Student: The target is a bacterial HicB family antitoxin, from a type II toxin-antitoxin system, and the binder is a nanobody.

Target sequence: MGDQERYDISEVSLKPSLLTVIIFPDSGRYVAKCPELDLATEMDTPHEAVEAIVQMLKEYAEDYHSREEMFARSPNRAHHKPYIDVLLECKTDWDIQELLEIKYGHLHLQPVSTGVA

Starting nanobody: EVQLVESGGGLVQPGGSLRLSCTASGMITQIFLMGWYRQAPGNQRELAATIIINGSTRYADSVKGRFTISRDKNTVYLQMNSLKPEDTAVYYCHLIYRLLDGALQSYWGQGTQVTVSS

Here is the predicted structure of the unmutated complex.
Amino acid sequence: MGDQERYDISEVSLKPSLLTVIIFPDSGRYVAKCPELDLATEMDTPHEAVEAIVQMLKEYAEDYHSREEMFARSPNRAHHKPYIDVLLECKTDWDIQELLEIKYGHLHLQPVSTGVA
Amino acid sequence: EVQLVESGGGLVQPGGSLRLSCTASGMITQIFLMGWYRQAPGNQRELAATIIINGSTRYADSVKGRFTISRDKNTVYLQMNSLKPEDTAVYYCHLIYRLLDGALQSYWGQGTQVTVSS
């Protein structure tokens, strides 16, 4: 199986990142995925997908905070709490964006894994 | 293991100043949030001030303009000016950090007593 999640290092982060956002094309649209929090959304352009996942992060952090007892007892979501606590201390969208490492999938020329076998 | 060294508490008269410090050490790759929470007897622990990795700060309304949080590498400072009796509490250093294996962790200090008494 080739590397489906391999992506071009078109963006090099020189600072620590809290969360990963992976942007990749899918059937004429663009998916944004945050694997650490198991969040995903889809928009018509990469820019819109980044904006949407940032808003989704804000909304998730607020929801998590408002219903923390429920999330803390969930085996699939309790470990999200440290991430949520950092997100809640962000005052602006820029604060959140500075915590993201944005990676763009499938911009690298195919097929690296199949060509070397 | 992560270790915290907290210092700077004590007894002070109203209007006085104190400076708290908290130094983190151990197998830490990144610290995303450092801060101070406080708890007075009979109350729940509440935020006093936090600073995230990009330098952005947040303060409780009750301390805004009087307290200043700052960070130097793995040390966070809380400069507390114009102290009031209402500021009497145990102040806990809090950090959210990443270990060498990539895991994100939350850690609380043992606490430092601040007493403002006339």

Numbering runs sequentially along each chain, without an antibody scheme. How does the nanobody sit?

Tutor: All structures and outcomes here are computed, with no experiment behind them. The binder's CDR1 lies against the target's Pro16 to Leu18 loop and helical Val86. CDR2 meets the target's Glu89 to Lys91 and the acidic Asp95 and Glu98. CDR3 reaches the same loop and the target helix bearing Pro82 and Tyr83. This design is our first template, the best so far, against which a candidate is judged.

Student: The first replacements are glutamine 30 to aspartate and glutamine 105 to aspartate. Gln30 rests on the target's Pro16, while Gln105 has no steady contact. Is the binder improved?

Tutor: It appears so in the prediction, and this becomes the template. Asp30 still rests on Pro16, and Asp105 grazes the target's Pro82. Such similar contacts do not explain the gain.

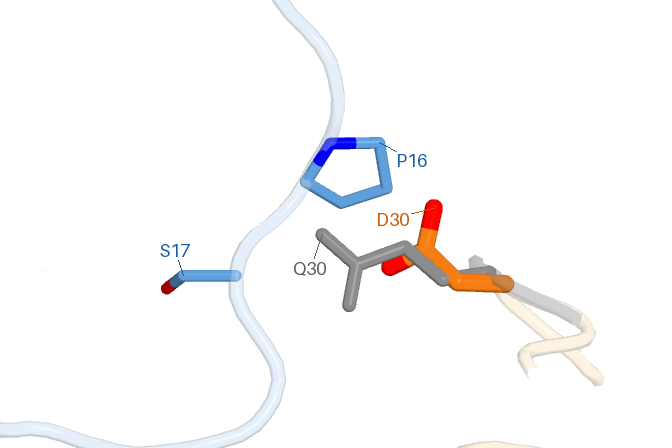
Glutamine 30 to aspartate near the target's Pro16 and Ser17, with old side chains gray, new ones orange and target residues blue. Only one of the repeated predictions is pictured each time, with dashes for its possible hydrogen bonds; the description keeps to bonds found in a majority of the models.

Student: Take leucine 33 to tyrosine and asparagine 54 to phenylalanine. Leu33 packs against the target's Val86 and Glu89, and Asn54 hydrogen-bonds to its Asp95 and Glu98. Does the binder stick better?

Tutor: No, predicted binding is much worse. Tyr33 keeps only Glu89, and Phe54 lies against the target's Glu98 and Leu99. Phenylalanine's ring cannot replace those hydrogen bonds, and losing Val86 may also hurt.

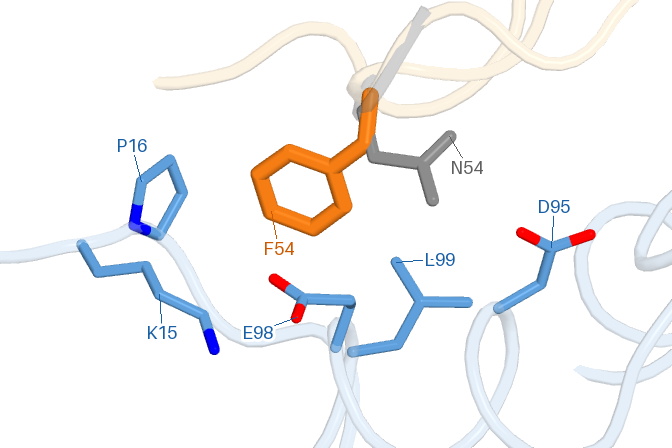
Asparagine 54 to phenylalanine, with the target's Asp95, Glu98 and Leu99.

Student: Consider isoleucine 53 to leucine, serine 56 to leucine and arginine 58 to glutamine. On the target, Ile53 touches Pro16, Ser56 hydrogen-bonds to Asp95, and Arg58 bonds to Leu88's backbone and forms a salt bridge with Glu89. True or false: these favor binding.

Tutor: False; they are predicted to disfavor it. Leu53 keeps Pro16 and Leu56 meets the target's Cys90, Lys91 and Asp95, but Gln58 merely leans on Glu89. The binder's Thr50 and Ile52 also lose packing. The new contacts probably cannot repay the lost polar bonds.

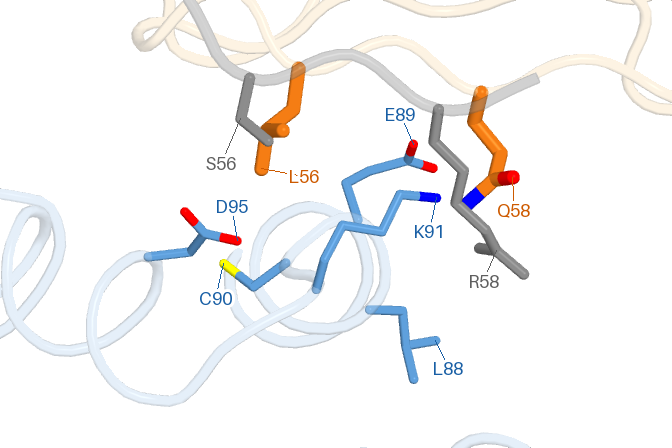
Arginine 58 to glutamine and serine 56 to leucine, with the target's Glu89, Lys91 and Asp95.

Student: What about asparagine 54 to glutamate, serine 56 to tyrosine and arginine 58 to lysine? The old residues bond to the target's Asp95, Glu98, Leu88 and Glu89. Does this candidate bind more tightly than the template?

Tutor: No; it is predicted to be far weaker, and no reliable binding position emerges. Glutamate beside the target's acids could be repelled, but that is conjecture.

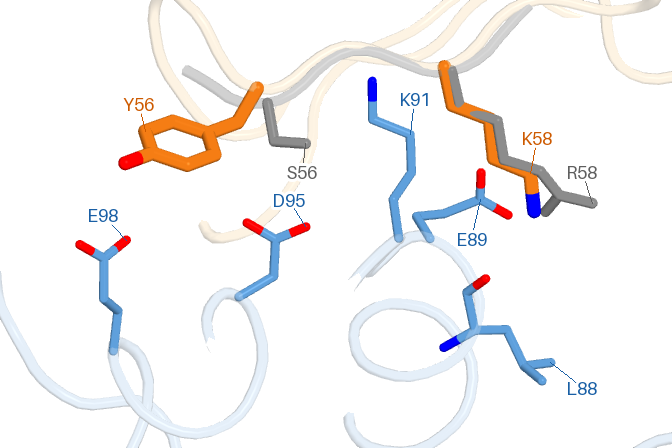
Serine 56 to tyrosine and arginine 58 to lysine, overlaid on the template's pose near the target's Glu89 and Asp95.

Student: Next come leucine 33 to phenylalanine, arginine 98 to histidine and leucine 104 to phenylalanine. On the target, Leu33 touches Val86 and Glu89, Arg98 hydrogen-bonds to the backbone of Ser17 and Leu18, and Leu104 contacts Leu18, Pro82 and Tyr83. Is this an improvement?

Tutor: It appears not; predicted binding worsens sharply, and the placement is uncertain. Histidine may be too short to reach that backbone, and the phenylalanines may crowd the interface.

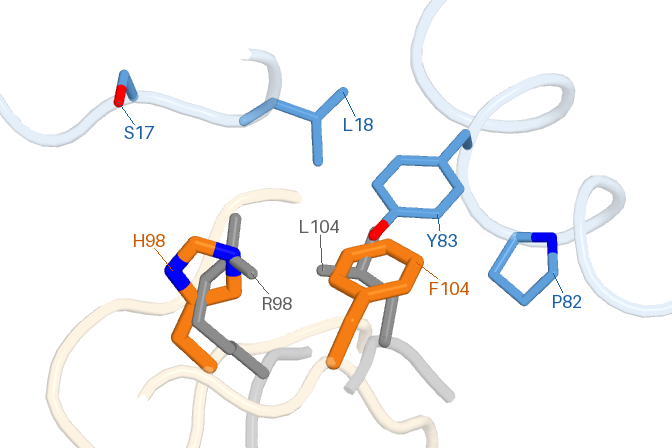
Leucine 104 to phenylalanine and arginine 98 to histidine, with the target's Ser17, Leu18, Pro82 and Tyr83.

Student: Do phenylalanine 32 to valine, leucine 33 to aspartate and glycine 102 to valine help it stick? On the target, Phe32 covers Pro16, Ser17, Leu18 and Val86, Leu33 meets Val86 and Glu89, and Gly102 has no lasting partner.

Tutor: No, the predicted binding is far worse, with no dependable pose. Plausibly valine covers too little of this greasy patch, while aspartate brings negative charge toward Glu89.

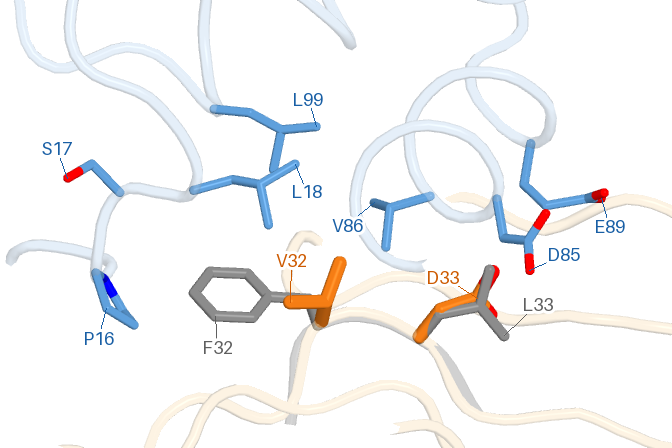
Phenylalanine 32 to valine and leucine 33 to aspartate, overlaid on the template's pose near the target's Leu18, Val86 and Glu89.

Student: True or false: asparagine 54 to tyrosine, serine 56 to tyrosine and arginine 58 to asparagine favor binding. The template's residues bond to the target's Asp95, Glu98, Leu88 and Glu89.

Tutor: False; the prediction is weaker. On the target, Tyr54 bonds to Pro16's backbone, Tyr56 to Glu98, and Asn58 to Glu89's backbone and side chain. Yet the hydrogen bonds to Asp95 vanish, as does its contact with the binder's Ile52. The large rings may fit poorly here.

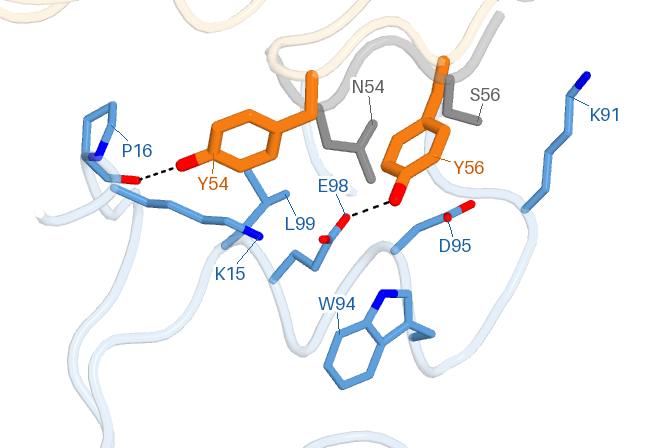
Asparagine 54 and serine 56 to tyrosine, with the target's Pro16, Asp95 and Glu98.

Student: Take isoleucine 96 to methionine, leucine 104 to glycine and aspartate 105 to glutamate. On the target, Ile96 contacts Pro82, Asp85 and Val86, Leu104 contacts Leu18, Pro82 and Tyr83, and Asp105 brushes Pro82. Is binding tighter?

Tutor: No; computed binding is much weaker, and the nanobody sits differently. Met96 meets Pro82 and Tyr83, Gly104 hardly reaches Tyr83, and Glu105 has no steady partner. Stripping away the side chain at 104 probably removes hydrophobic support.

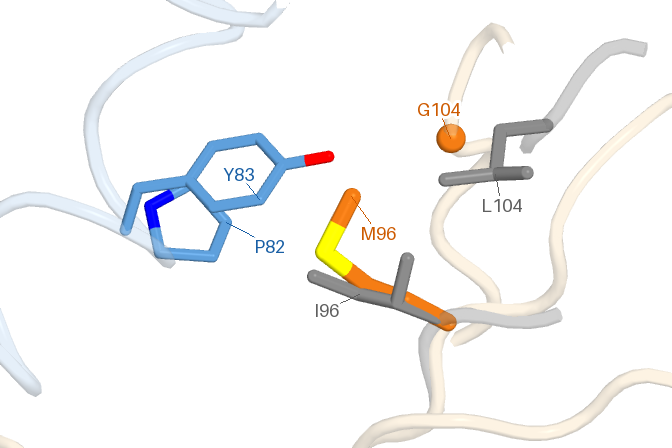
Isoleucine 96 to methionine and leucine 104 to glycine near the target's Pro82 and Tyr83, with the template overlaid on the new pose.

Student: Is the binder improved by threonine 57 to isoleucine, arginine 58 to asparagine and leucine 104 to valine? On the target, Thr57's backbone bonds to Lys91, Arg58 engages Leu88 and Glu89, and Leu104 touches Leu18, Pro82 and Tyr83.

Tutor: It appears so; predicted binding improves, and this becomes the template. Ile57 keeps the backbone bond, Asn58 hydrogen-bonds to Glu89's backbone and side chain, and Val104 retains Leu18 and Tyr83. The salt bridge seems dispensable, perhaps because asparagine's bonds substitute for it, though no replacement can be credited alone.

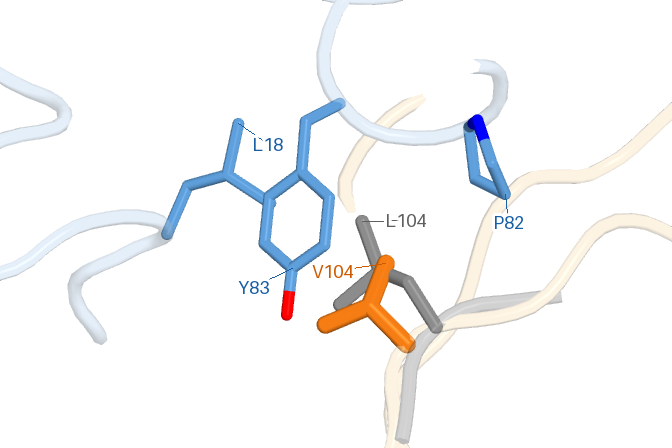
Leucine 104 to valine, with the target's Leu18, Pro82 and Tyr83.

Student: Now asparagine 54 to serine, serine 56 to arginine and asparagine 58 to glutamate. On the target, Asn54 bonds to Asp95 and Glu98, Ser56 now only skims Lys91 and Asp95, and Asn58 bonds to Glu89. Does it stick better?

Tutor: No, predicted binding falls steeply. Arg56 forms a salt bridge with Asp95 and Glu58 with Lys91, but Glu58 also sits near the like-charged Glu89. Ser54 scarcely reaches Glu98, and the binder's Ile57 loses its backbone bond. Repulsion and lost hydrogen bonds likely outweigh the bridges.

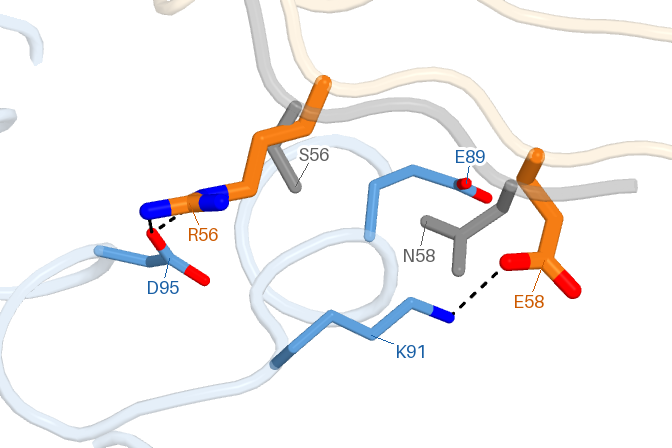
Serine 56 to arginine and asparagine 58 to glutamate, with the target's Glu89, Lys91 and Asp95.

Student: Consider serine 56 to valine, isoleucine 96 to valine and leucine 99 to glycine. Ser56 skims the target's Lys91 and Asp95, Ile96 meets its Pro82, Asp85 and Val86, and Leu99 has no steady contact. True or false: these favor binding.

Tutor: True, as predicted, and this becomes the template. Val56 packs against Lys91 and Asp95, Val96 keeps Pro82 and Val86, and Gly99 still has no partner. The binder's Ile52 gains Val86, its His94 gains Asp85, and its Asn54 switches to Asp95's backbone, although some other packing is lost. Compact side chains may let the surfaces settle together.

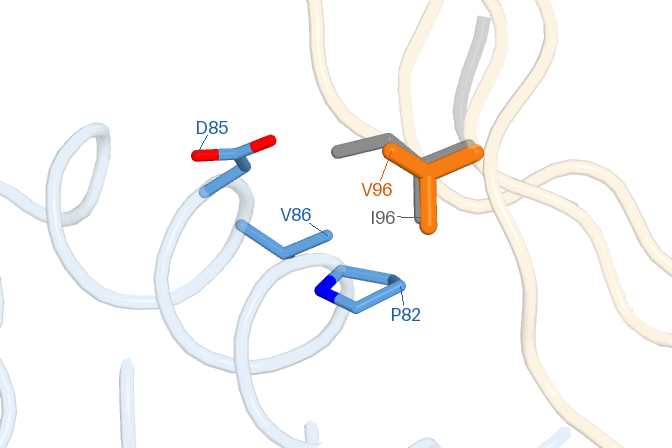
Isoleucine 96 to valine, with the target's Pro82, Asp85 and Val86.

Student: With leucine 33 to tyrosine and isoleucine 53 to tryptophan, is binding tighter? Leu33 rests on the target's Val86, and Ile53 on its Pro16.

Tutor: No; it is expected to be far weaker. On the target, Tyr33 adds Glu89, while Trp53 spreads over Lys15, Pro16, Glu98 and Leu99. However, the binder's Ile52 leaves Val86 and its Val56 leaves Asp95, suggesting that the rings disturb their neighbors' fit.

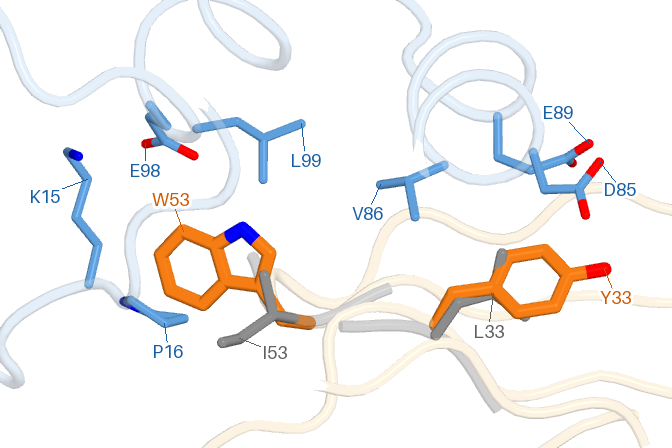
Isoleucine 53 to tryptophan and leucine 33 to tyrosine, with the target's Pro16, Val86, Glu89 and Leu99.

Student: Do phenylalanine 32 to tyrosine, isoleucine 52 to phenylalanine and asparagine 54 to glutamate improve it? On the target, Phe32 spans the Pro16 loop and Val86, Ile52 touches Val86 and Glu89, and Asn54 bonds to Asp95's backbone and Glu98.

Tutor: It appears not; modelled binding worsens greatly and the pose shifts. Tyr32 bonds to the target's Ser17 backbone but loses Pro16 and Val86, while Phe52 meets its Val86 and Cys90. Glu54 lies close to Glu98, so repulsion probably contributes.

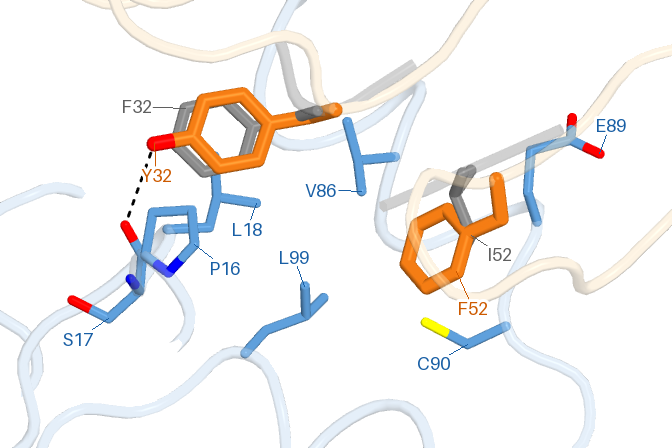
Phenylalanine 32 to tyrosine and isoleucine 52 to phenylalanine, with the target's Ser17, Leu18, Val86 and Cys90.

Student: Take leucine 33 to arginine, valine 56 to serine and valine 96 to isoleucine. On the target, Leu33 touches Val86, Val56 touches Lys91 and Asp95, and Val96 touches Pro82 and Val86. Does this stick better?

Tutor: No, predicted binding is worse. Arg33 gains a salt bridge with Glu89 and Ile96 keeps both partners, but Ser56 loses Asp95 and the binder's Ile52 loses Val86. Undoing the valines may matter as much as adding arginine.

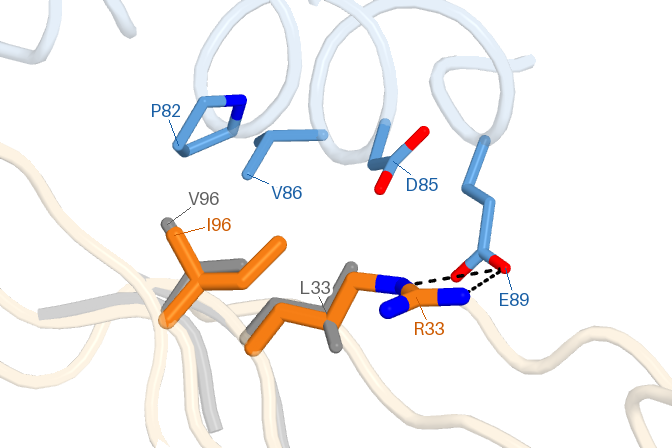
Leucine 33 to arginine and valine 96 to isoleucine, with the target's Pro82, Val86 and Glu89.

Student: True or false: phenylalanine 32 to alanine, arginine 98 to asparagine and serine 106 to asparagine favor binding. Phe32 covers the target's Pro16 loop and Val86, Arg98 bonds to that loop's backbone, and Ser106 touches the target's Pro82.

Tutor: False; they are predicted to disfavor it strongly. The pose moves, Ala32 and Asn106 make only glancing contacts, and Asn98 has no steady partner. The shorter side chains at 32 and 98 presumably release the loop.

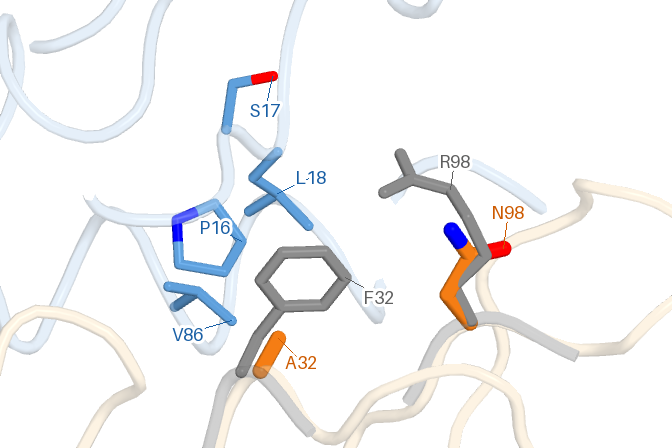
Phenylalanine 32 to alanine and arginine 98 to asparagine, with the target's Pro16, Ser17, Leu18 and Val86.

Student: Do phenylalanine 32 to serine and valine 104 to methionine give tighter binding? Phe32 spans the target's Pro16 loop and Val86, and Val104 contacts its Leu18 and Tyr83.

Tutor: No; predicted binding is much weaker. Ser32 keeps only Val86, and Met104 trades Leu18 for the target's Pro82. Both positions let go of Leu18, a likely cause.

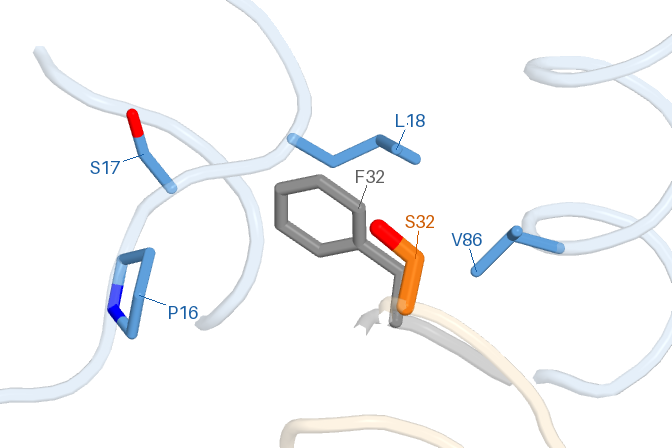
Phenylalanine 32 to serine, with the target's Pro16, Ser17, Leu18 and Val86.

Student: Which design is best overall?

Tutor: The current template, which adds Asp30, Val56, Ile57, Asn58, Val96, Gly99, Val104 and Asp105 to the starting nanobody. Its interface is confidently modelled, and its predicted binding is far better.

Final nanobody: EVQLVESGGGLVQPGGSLRLSCTASGMITDIFLMGWYRQAPGNQRELAATIIINGVINYADSVKGRFTISRDKNTVYLQMNSLKPEDTAVYYCHLVYRGLDGAVDSYWGQGTQVTVSS

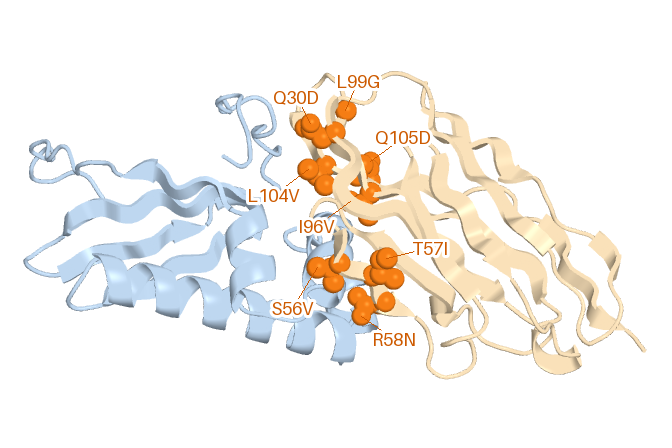
The final complex, with the target pale blue, the binder pale orange and side chains differing from the start as orange spheres.

Student: So what does this target want from a binder?

Tutor: The predictions favor holding the target's Pro16 to Leu18 loop with a phenylalanine ring at binder position 32 and arginine's long hydrogen-bonding reach at 98. They favor modest aliphatic side chains at binder positions 33, 52, 53, 56, 96 and 104, against the target's Pro16, Leu18, Pro82, Tyr83, Val86 and Lys91. The target's acidic Glu89, Asp95 and Glu98 seem well served by neutral hydrogen bonds from the binder's Thr50, Asn54 and Asn58, alongside its Ile57 backbone bond to the target's Lys91.

Since replacements come in groups, individual roles remain inferences. Still, the predictions argue against shrinking binder residues 32 or 98, putting aromatic rings at 33 or in CDR2, placing acids at 33, 54 or 58, and gaining salt bridges at the expense of close packing and existing hydrogen bonds.